The target is YjhB, a NUDIX-family ADP-ribose pyrophosphatase from Bacillota. The site in question is made mostly of strands and loops, with a mix of charged, polar and hydrophobic side chains.

Target sequence: MIKLNEKNHIFHIGERENHMIVRDCAGGIVFCGDRVLMILNDKHEWSFPKGVVRPGQKMTEIAVKRIKAEAGVDASIIAPCGKTKYEFFSVTRRKPVHNNVSWFVMKAEKDEVNASLSEGFVDARFFTIEEALETITYSQDKSLLMMAYQRYKEIV

Starting design, a helical minibinder of 85 residues: SDNVTPSEAANIEEVVDNQLVRYIGDGSPGTRKIAELVLKAFDKKDEALMEALVELTKGDPKLALLMSNARKVFRHRMAEEAAAQ

Computed backbone of the complex, before any changes:
């Protein structure tokens, strides 16, 4: 999950100014039966829903809220799953942004989806695990999926 | 309402940044010019320019979506700056 910036300019991860932005995020790996929820952004990357957690907000509440907002899915948290991080250069702030993402294994009872175009998502689907592994763009997300699925099978 | 919570603004900010990068790099000349003007509006904190761009782009669904989100981010940042002073 690196290189979120301009195609013609590669911004180096870790370029530092005294005023870099760090954001905490929370997201969910959501299962319904033996299928997992993924969303497609307008860069045509399949990934898991997540959102920014601001001071005073609970990560678990934000994760649930963002699953609903981005994909239209009602999900509940089963277990924590791990953390990832990524960086991008914000052209509107002209600063690097560092995102620390806390992930949760989640369960949905229904597989109806409604991707939020206004949030920049153009599709949402429940995939079989095999389809998801073939479809995920980034290897870090494949590793996250397998860890989440193992925990899901142990609990559900 | 066009007002967004701080959390909503933070969530769409990355989308706006990514769209601007893409439109500057790969957009048609007209799309690229709009994206550059959006960046100028952010750089100069130019509310009049932001509002003019929203109006100018109403006829293009892709650009209208960009401008709706960009204006939300812009307004939120202007409100944050006012509150911090």
């Amino acid at each position: 999950m690196i290189k979120l910036n301009e195609k013609n300019h590669i911004f180096h991860i870790g370029e530092r100014e005294n005023h870099m932005i760090v954001r905490d995020c929370a997201g969910g790996i959501v299962f319904c039966g033996d299928r997992v929820l993924m969303i497609l952004n307008d860069k045509h990357e399949w990934s898991f829903p997540k959102g920014v957690v601001r001071p005073g907000q609970k990560m678990t509440e934000i994760a649930v809220k963002r699953i609903k907002a981005e994909a239209g899915v009602d999900a509940s948290i089963i277990a924590p799953c791990g953390k990832t991080k990524y960086e991008f250069f914000s052209v509107t702030r002209r600063k690097p942004v560092h995102n620390n993402v806390s992930w949760f294994v989640m369960k949905a009872e229904k597989d109806e989806v409604n991707a939020s175009l206004s949030e920049g998502f153009v599709d949402a689907r429940f995939f079989t695990i095999e389809e998801a592994l073939e479809t995920i763009t980034y290897s870090q997300d494949k590793s996250l999926l397998m860890m989440a699925y193992q925990r899901y099978k142990e609990i559900v | 309402s066009d007002n967004v919570t701080p959390s909503e603004a933070a969530n769409i900010e990355e989308v706006v940044d990514n769209q601007l990068v893409r439109y500057i790099g790969d957009g048609s000349p007209g799309t690229r010019k709009i994206a550059e003007l959006v960046l100028k509006a952010f750089d100069k904190k130019d509310e009049a320019l932001m509002e003019a761009l929203v109006e100018l782009t109403k006829g293009d669904p892709k650009l209208a979506l960009l401008m709706s989100n960009a204006r939300k981010v812009f307004r939120h940042r202007m409100a944050e700056e006012a509150a911090a002073q």

Every structure and binding outcome here comes from computation, and none has been measured. Each round makes one mutation in the incumbent, the best binder design so far.

## Round 1: A10->V

A10, in the binder's first helix, rests against target V52 and makes a backbone hydrogen bond with target R23. Is A10->V bad news for binding?

Result: No, good news: predicted binding rises, and the variant becomes the incumbent. V10 touches target V52 and R54. Elsewhere, binder I12 gains contact with target E119, while binder L65 leaves target L117. The larger side chain probably covers this patch more fully.

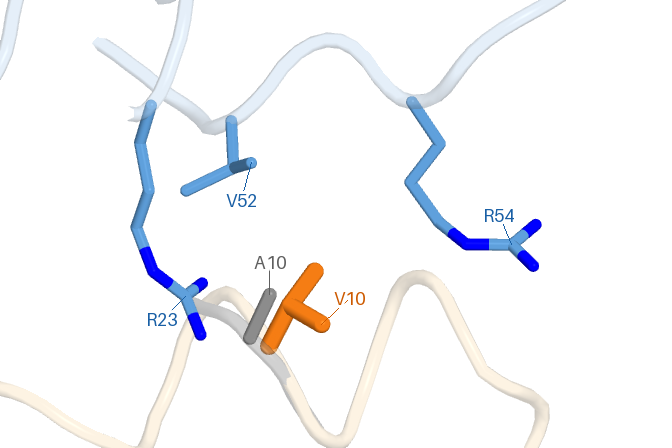
A10->V is shown with target R23, V52 and R54, the old side chain in gray, the new in orange and the target residues in blue. Throughout, dashed lines are the polar contacts of just the one model drawn; the discussion ignores those that don't recur across predictions.

## Round 2: D17->Q

Binder D17, in helix 1, nestles among target F88, S90, V91 and T92. It hydrogen bonds to S90 and T92, and to the backbone of V91 and T92. Should we expect D17->Q to leave binding intact, or change it?

Result: Change it, much for the worse in the prediction. No reliable binding arrangement emerges. Glutamine is longer and uncharged, so it probably cannot reproduce that compact network.

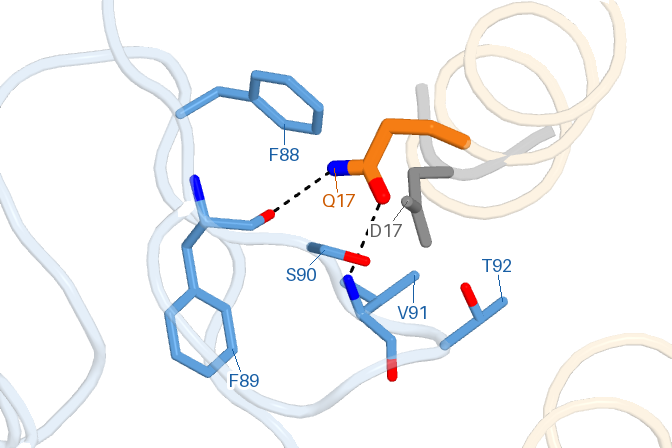
D17->Q is shown beside target F88, S90, V91 and T92.

## Round 3: L20->E

One helical turn along, binder L20 leans on target V91. What does L20->E do to complex formation?

Result: Complex formation is predicted to be strongly disfavoured, and the binder cannot be placed with confidence. A likely cause is that a charge now sits where two hydrophobic side chains shielded each other from water.

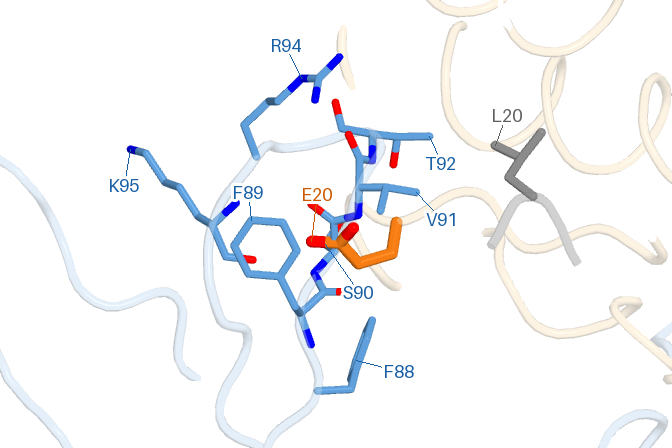
L20->E is laid onto the incumbent's pose near target S90, V91 and T92.

## Round 4: D17->V

Return to binder D17 and its hydrogen bonds with target S90, V91 and T92. Does D17->V make a better binder?

Result: No, a far worse one is predicted, with no dependable pose. Valine is compact, but its side chain cannot hydrogen bond, which suggests that being short is not enough here.

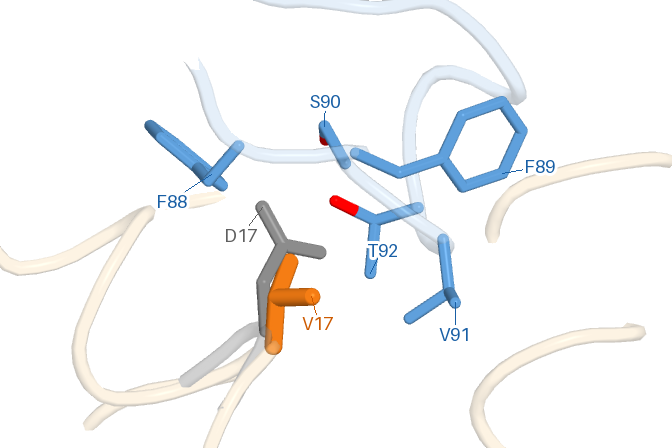
D17->V is overlaid on the incumbent's pose beside target F88, S90, V91 and T92.

## Round 5: E14->W

In helix 1, binder E14 lies against target Y86 and F88 and hydrogen bonds to the tyrosine. Does E14->W spell trouble for binding?

Result: Yes, predicted binding suffers. W14 contacts target N41, G120 and F121 instead, while binder E13 and D17 lose their packing against target R93 and F88, respectively. The bulky ring seems to find room elsewhere without making up for the glutamate's interactions.

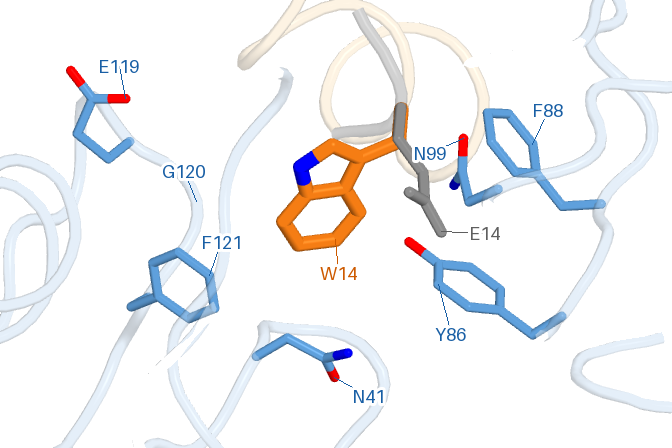
E14->W is shown with target N41, Y86, F88, G120 and F121.

## Round 6: E13->Y

Binder E13, also in helix 1, forms salt bridges with target R23 and R93 and lies along the latter. Will E13->Y leave binding intact, or change it?

Result: Change it, with a large predicted loss. Y13 touches target V52 and hydrogen bonds to target R54, and the binder shifts. Some new contacts form, but binder N11 loses its bond to the backbone of target V52. The acid probably helps hold the helix in register between the arginines.

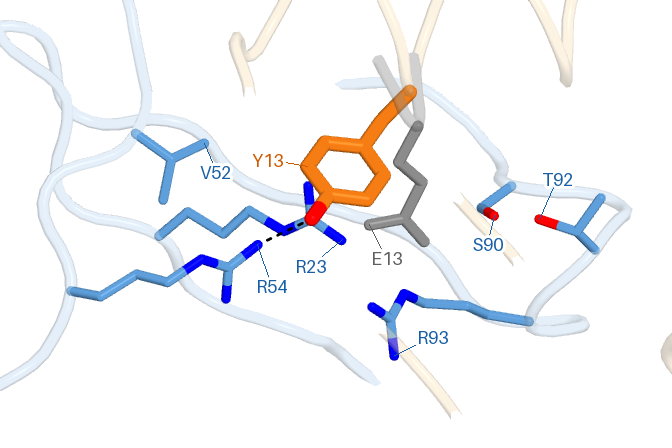
E13->Y is shown among target R23, V52, R54 and R93.

## Round 7: P6->E

Near the start of helix 1, binder P6 sits against target R54. What would you predict for complex formation with P6->E?

Result: It is predicted to be essentially unaffected, and the incumbent stays. E6 only grazes target R54, and binder S7 loses its hydrogen bond to target Q57. Placing an acid near an arginine does not guarantee a salt bridge.

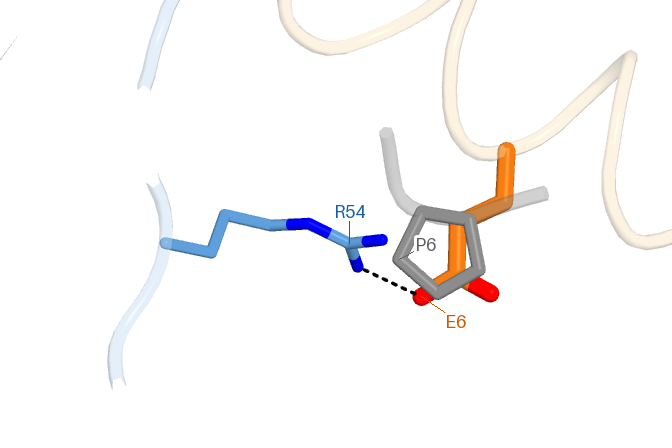
P6->E is shown next to target R54.

## Round 8: N69->A

Over in helix 4, binder N69 hydrogen bonds to the backbone of target S118. Does N69->A improve this binder?

Result: No, it is predicted to bind far worse. A69 has no lasting contact with the target. Binder V10 also loses target R54, although binder V15 picks up target G120. The amide probably fastens helix 4 to this target loop, as a methyl group cannot.

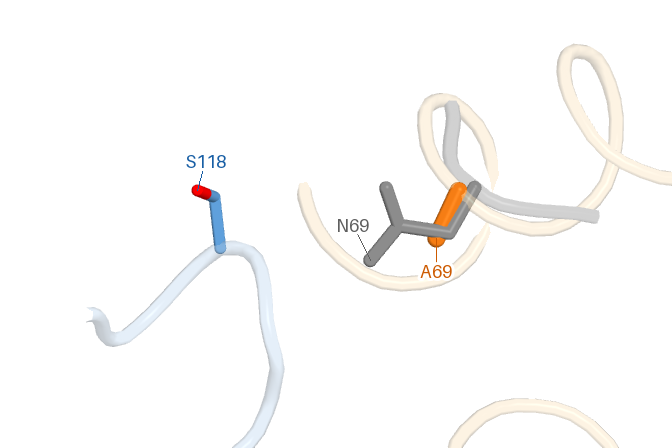
N69->A is shown next to target S118.

## Round 9: S7->E

Binder S7, early in helix 1, hydrogen bonds to target Q57. Is S7->E bad news for binding?

Result: No, predicted binding improves, and E7 joins V10 in the incumbent. E7 bonds to the same target residue, so the contacts alone do not explain the gain. Attraction to nearby target R54 is one possibility.

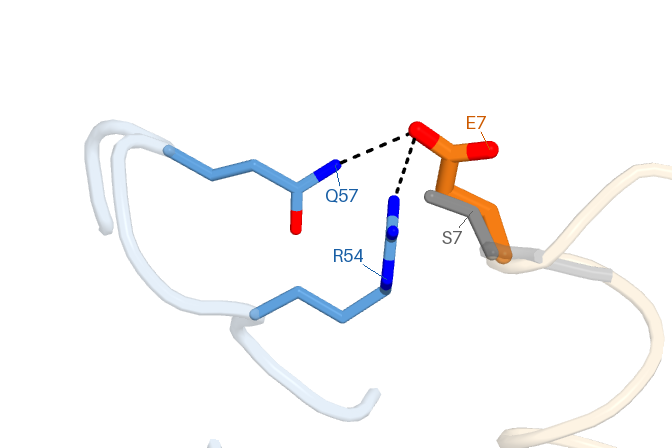
S7->E is shown with target R54 and Q57.

## Round 10: E13->K

In this incumbent, binder E13 lies against target R93 and forms a salt bridge with it. Should we expect E13->K to preserve binding, or change it?

Result: Change it, greatly for the worse by prediction, leaving no credible bound pose. Lysine presumably turns attraction into repulsion. Together with the tyrosine result, this points to a need for negative charge.

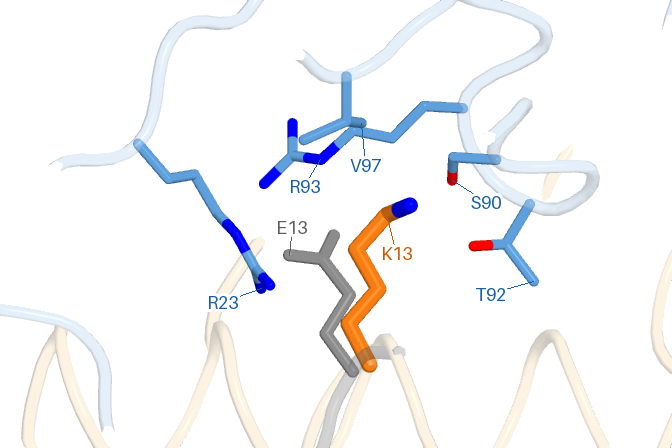
E13->K is laid onto the incumbent's pose near target R23, T92 and R93.

## Round 11: D17->W

Binder D17 still holds its hydrogen bonds to target S90, V91 and T92, and touches the ring of target F88. How does D17->W affect complex formation?

Result: Complex formation is predicted to be heavily disfavoured, and the binder's placement becomes uncertain. An amide, a small hydrophobe and an aromatic all fare alike, suggesting that this spot selects for both the size and the carboxylate of aspartate.

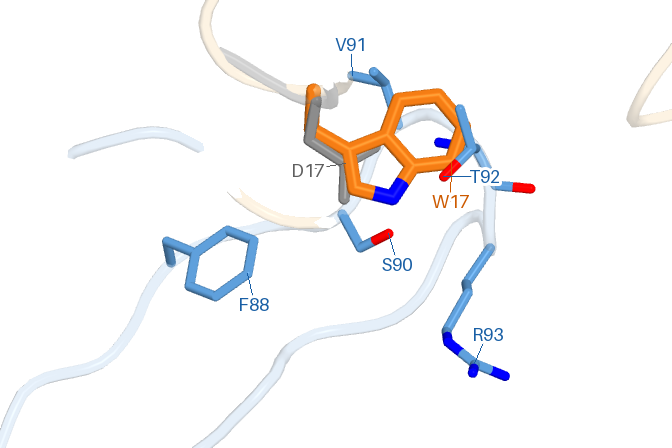
D17->W is overlaid on the incumbent's pose beside target F88, S90, V91 and T92.

## Round 12: R22->I

Further along helix 1, binder R22 meets target D42 through packing and a salt bridge. Does R22->I make a better binder?

Result: No, a much worse one is predicted, with no well-defined complex. Isoleucine has neither arginine's reach nor its charge, so this end of the helix probably loses an anchor.

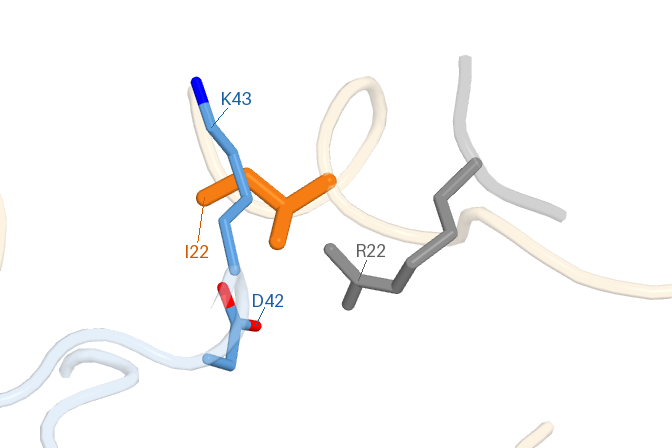
R22->I is laid onto the incumbent's pose near target D42 and K43.

## Round 13: N11->F

Binder N11, in helix 1, hydrogen bonds to the backbone of target V52 and touches target R66. Does N11->F hurt binding?

Result: Yes, predicted binding suffers badly. F11 lies against target K50 and G51 without that hydrogen bond. Binder V10 loses target R54 and trades its backbone bond with target R23 for packing, and binder E14 loses a salt bridge to that same R23. The ring apparently both removes a polar anchor and disturbs its neighbours.

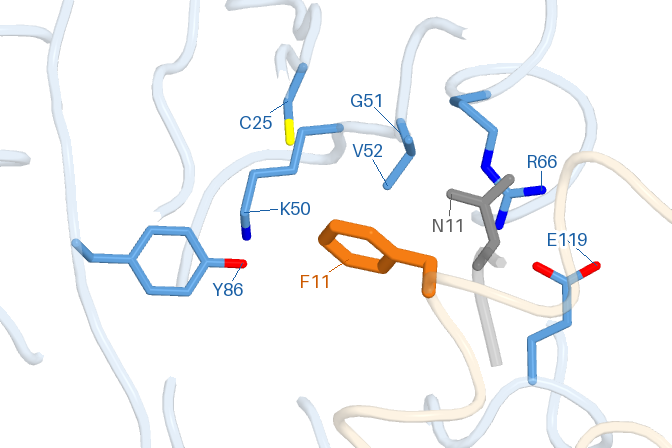
N11->F is shown among target K50, G51, V52 and R66.

## Round 14: N69->D

Recall the hydrogen bond from binder N69, in helix 4, to the backbone of target S118. Will N69->D leave binding intact, or change it?

Result: Change it, for the worse in the prediction, though less than alanine does. D69 scarcely reaches target S118, binder L65 loses that residue, and binder V15 exchanges target E119 for G120. Aspartate keeps asparagine's shape but lacks its hydrogen bond donor, which is probably what the target backbone needs.

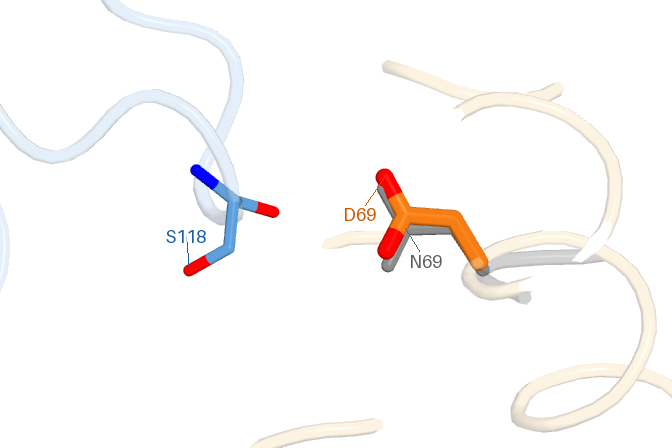
N69->D is shown beside target S118.

## Round 15: E14->A

Binder E14 now has a salt bridge with target R23, alongside its hydrogen bond to target Y86 and packing against target Y86 and F88. What does E14->A do to complex formation?

Result: Complex formation is predicted to be strongly disfavoured. A14 retains only target F88. Binder V10 loses its links to target R23 and R54, and binder D17 loses target F88. Both replacements tried here remove glutamate's polar bonds, and tryptophan's extra contacts may explain its smaller penalty.

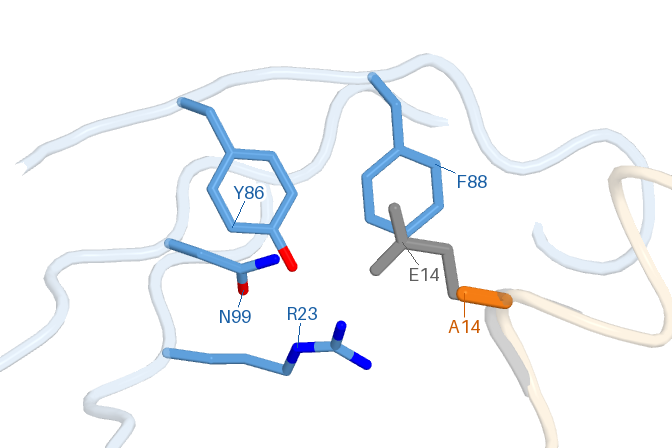
E14->A is shown with target R23, Y86 and F88.

## Round 16: Q19->I

Binder Q19, in helix 1, hydrogen bonds to target D42, the partner of binder R22. Is the binder better with Q19->I?

Result: No, it is predicted to be worse. I19 only brushes target D42. Binder V10 loses its backbone bond with target R23, and binder V15 loses target E119. A hydrocarbon side chain probably has little to offer the target's carboxylate.

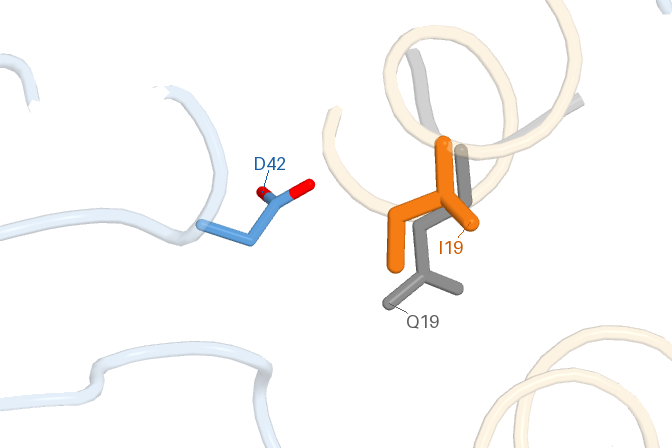
Q19->I is shown next to target D42.

## Round 17: V15->L

Midway along helix 1, binder V15 rests on target E119. Is V15->L bad news for binding?

Result: No, good news: predicted binding rises, and L15 enters the incumbent. It touches target E119 and G120 together. The longer side chain likely fills space against the loop, where glycine leaves the backbone accessible.

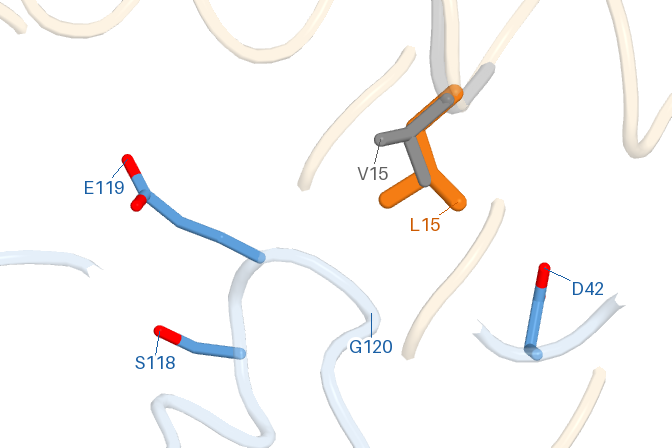
V15->L is shown beside target S118, E119 and G120.

## Round 18: N11->Q

Binder N11 still bonds to the backbone of target V52 and touches target R66. Should we expect N11->Q to leave binding intact, or change it?

Result: Leave it intact: predicted binding is about the same, so the incumbent stays. Q11 keeps the hydrogen bond and contacts target G51, V52 and R66, while binder I12 loses target E119. Set beside phenylalanine, this suggests that the amide matters more than the exact length.

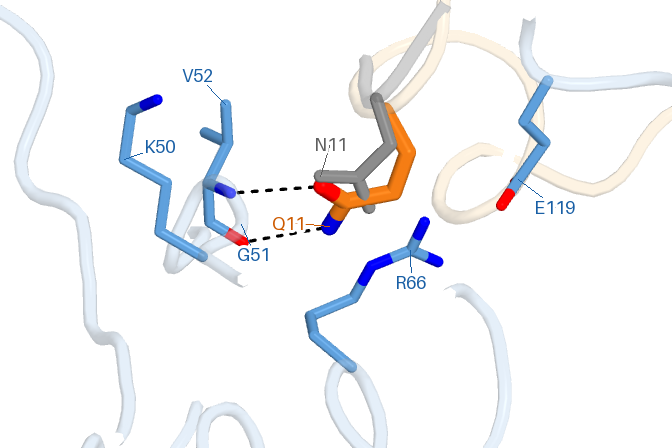
N11->Q is shown among target G51, V52 and R66.

## What this target wants

The best design carries S7->E + A10->V + V15->L and is predicted to bind far better than the start, with a confidently modelled interface.

Final sequence: SDNVTPEEAVNIEELVDNQLVRYIGDGSPGTRKIAELVLKAFDKKDEALMEALVELTKGDPKLALLMSNARKVFRHRMAEEAAAQ

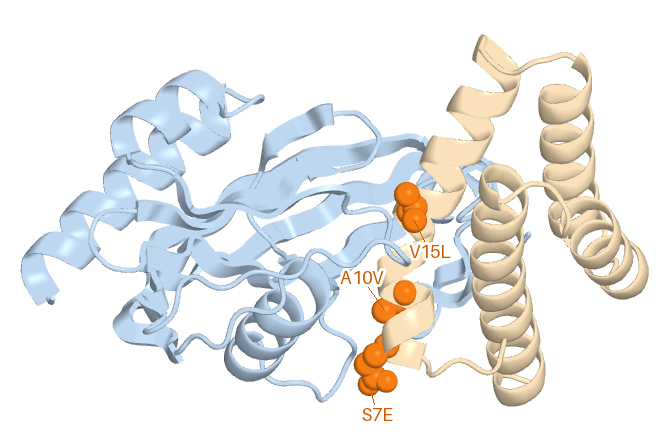
The final complex is shown with the target in pale blue, the binder in pale orange and the side chains that differ from the start as orange spheres.

The predictions favour an interface carried by well-matched polar groups on binder helix 1. They call for aspartate at 17 to bond with target S90, V91 and T92, an acid at 13 for target R93, and glutamate at 14 for target R23 and Y86. Target D42 is best served by binder R22 and Q19. Two binder amides engage the target backbone: asparagine or glutamine at 11 for target V52, and asparagine at 69, in helix 4, for target S118.

Around these anchors, the predictions favour moderate hydrophobic side chains on the binder: valine at 10 and leucine at 15 and 20. Glutamate at 7 also helps, although its bond to target Q57 is not among the final design's contacts. Predicted binding falls when polar anchors give way to hydrophobic or aromatic residues, when position 13 reverses its charge, when 17 loses its carboxylate or 69 its donor, and when an acid replaces the leucine facing target V91. The favoured approach is to keep the polar network and modestly enlarge the small side chains beside it.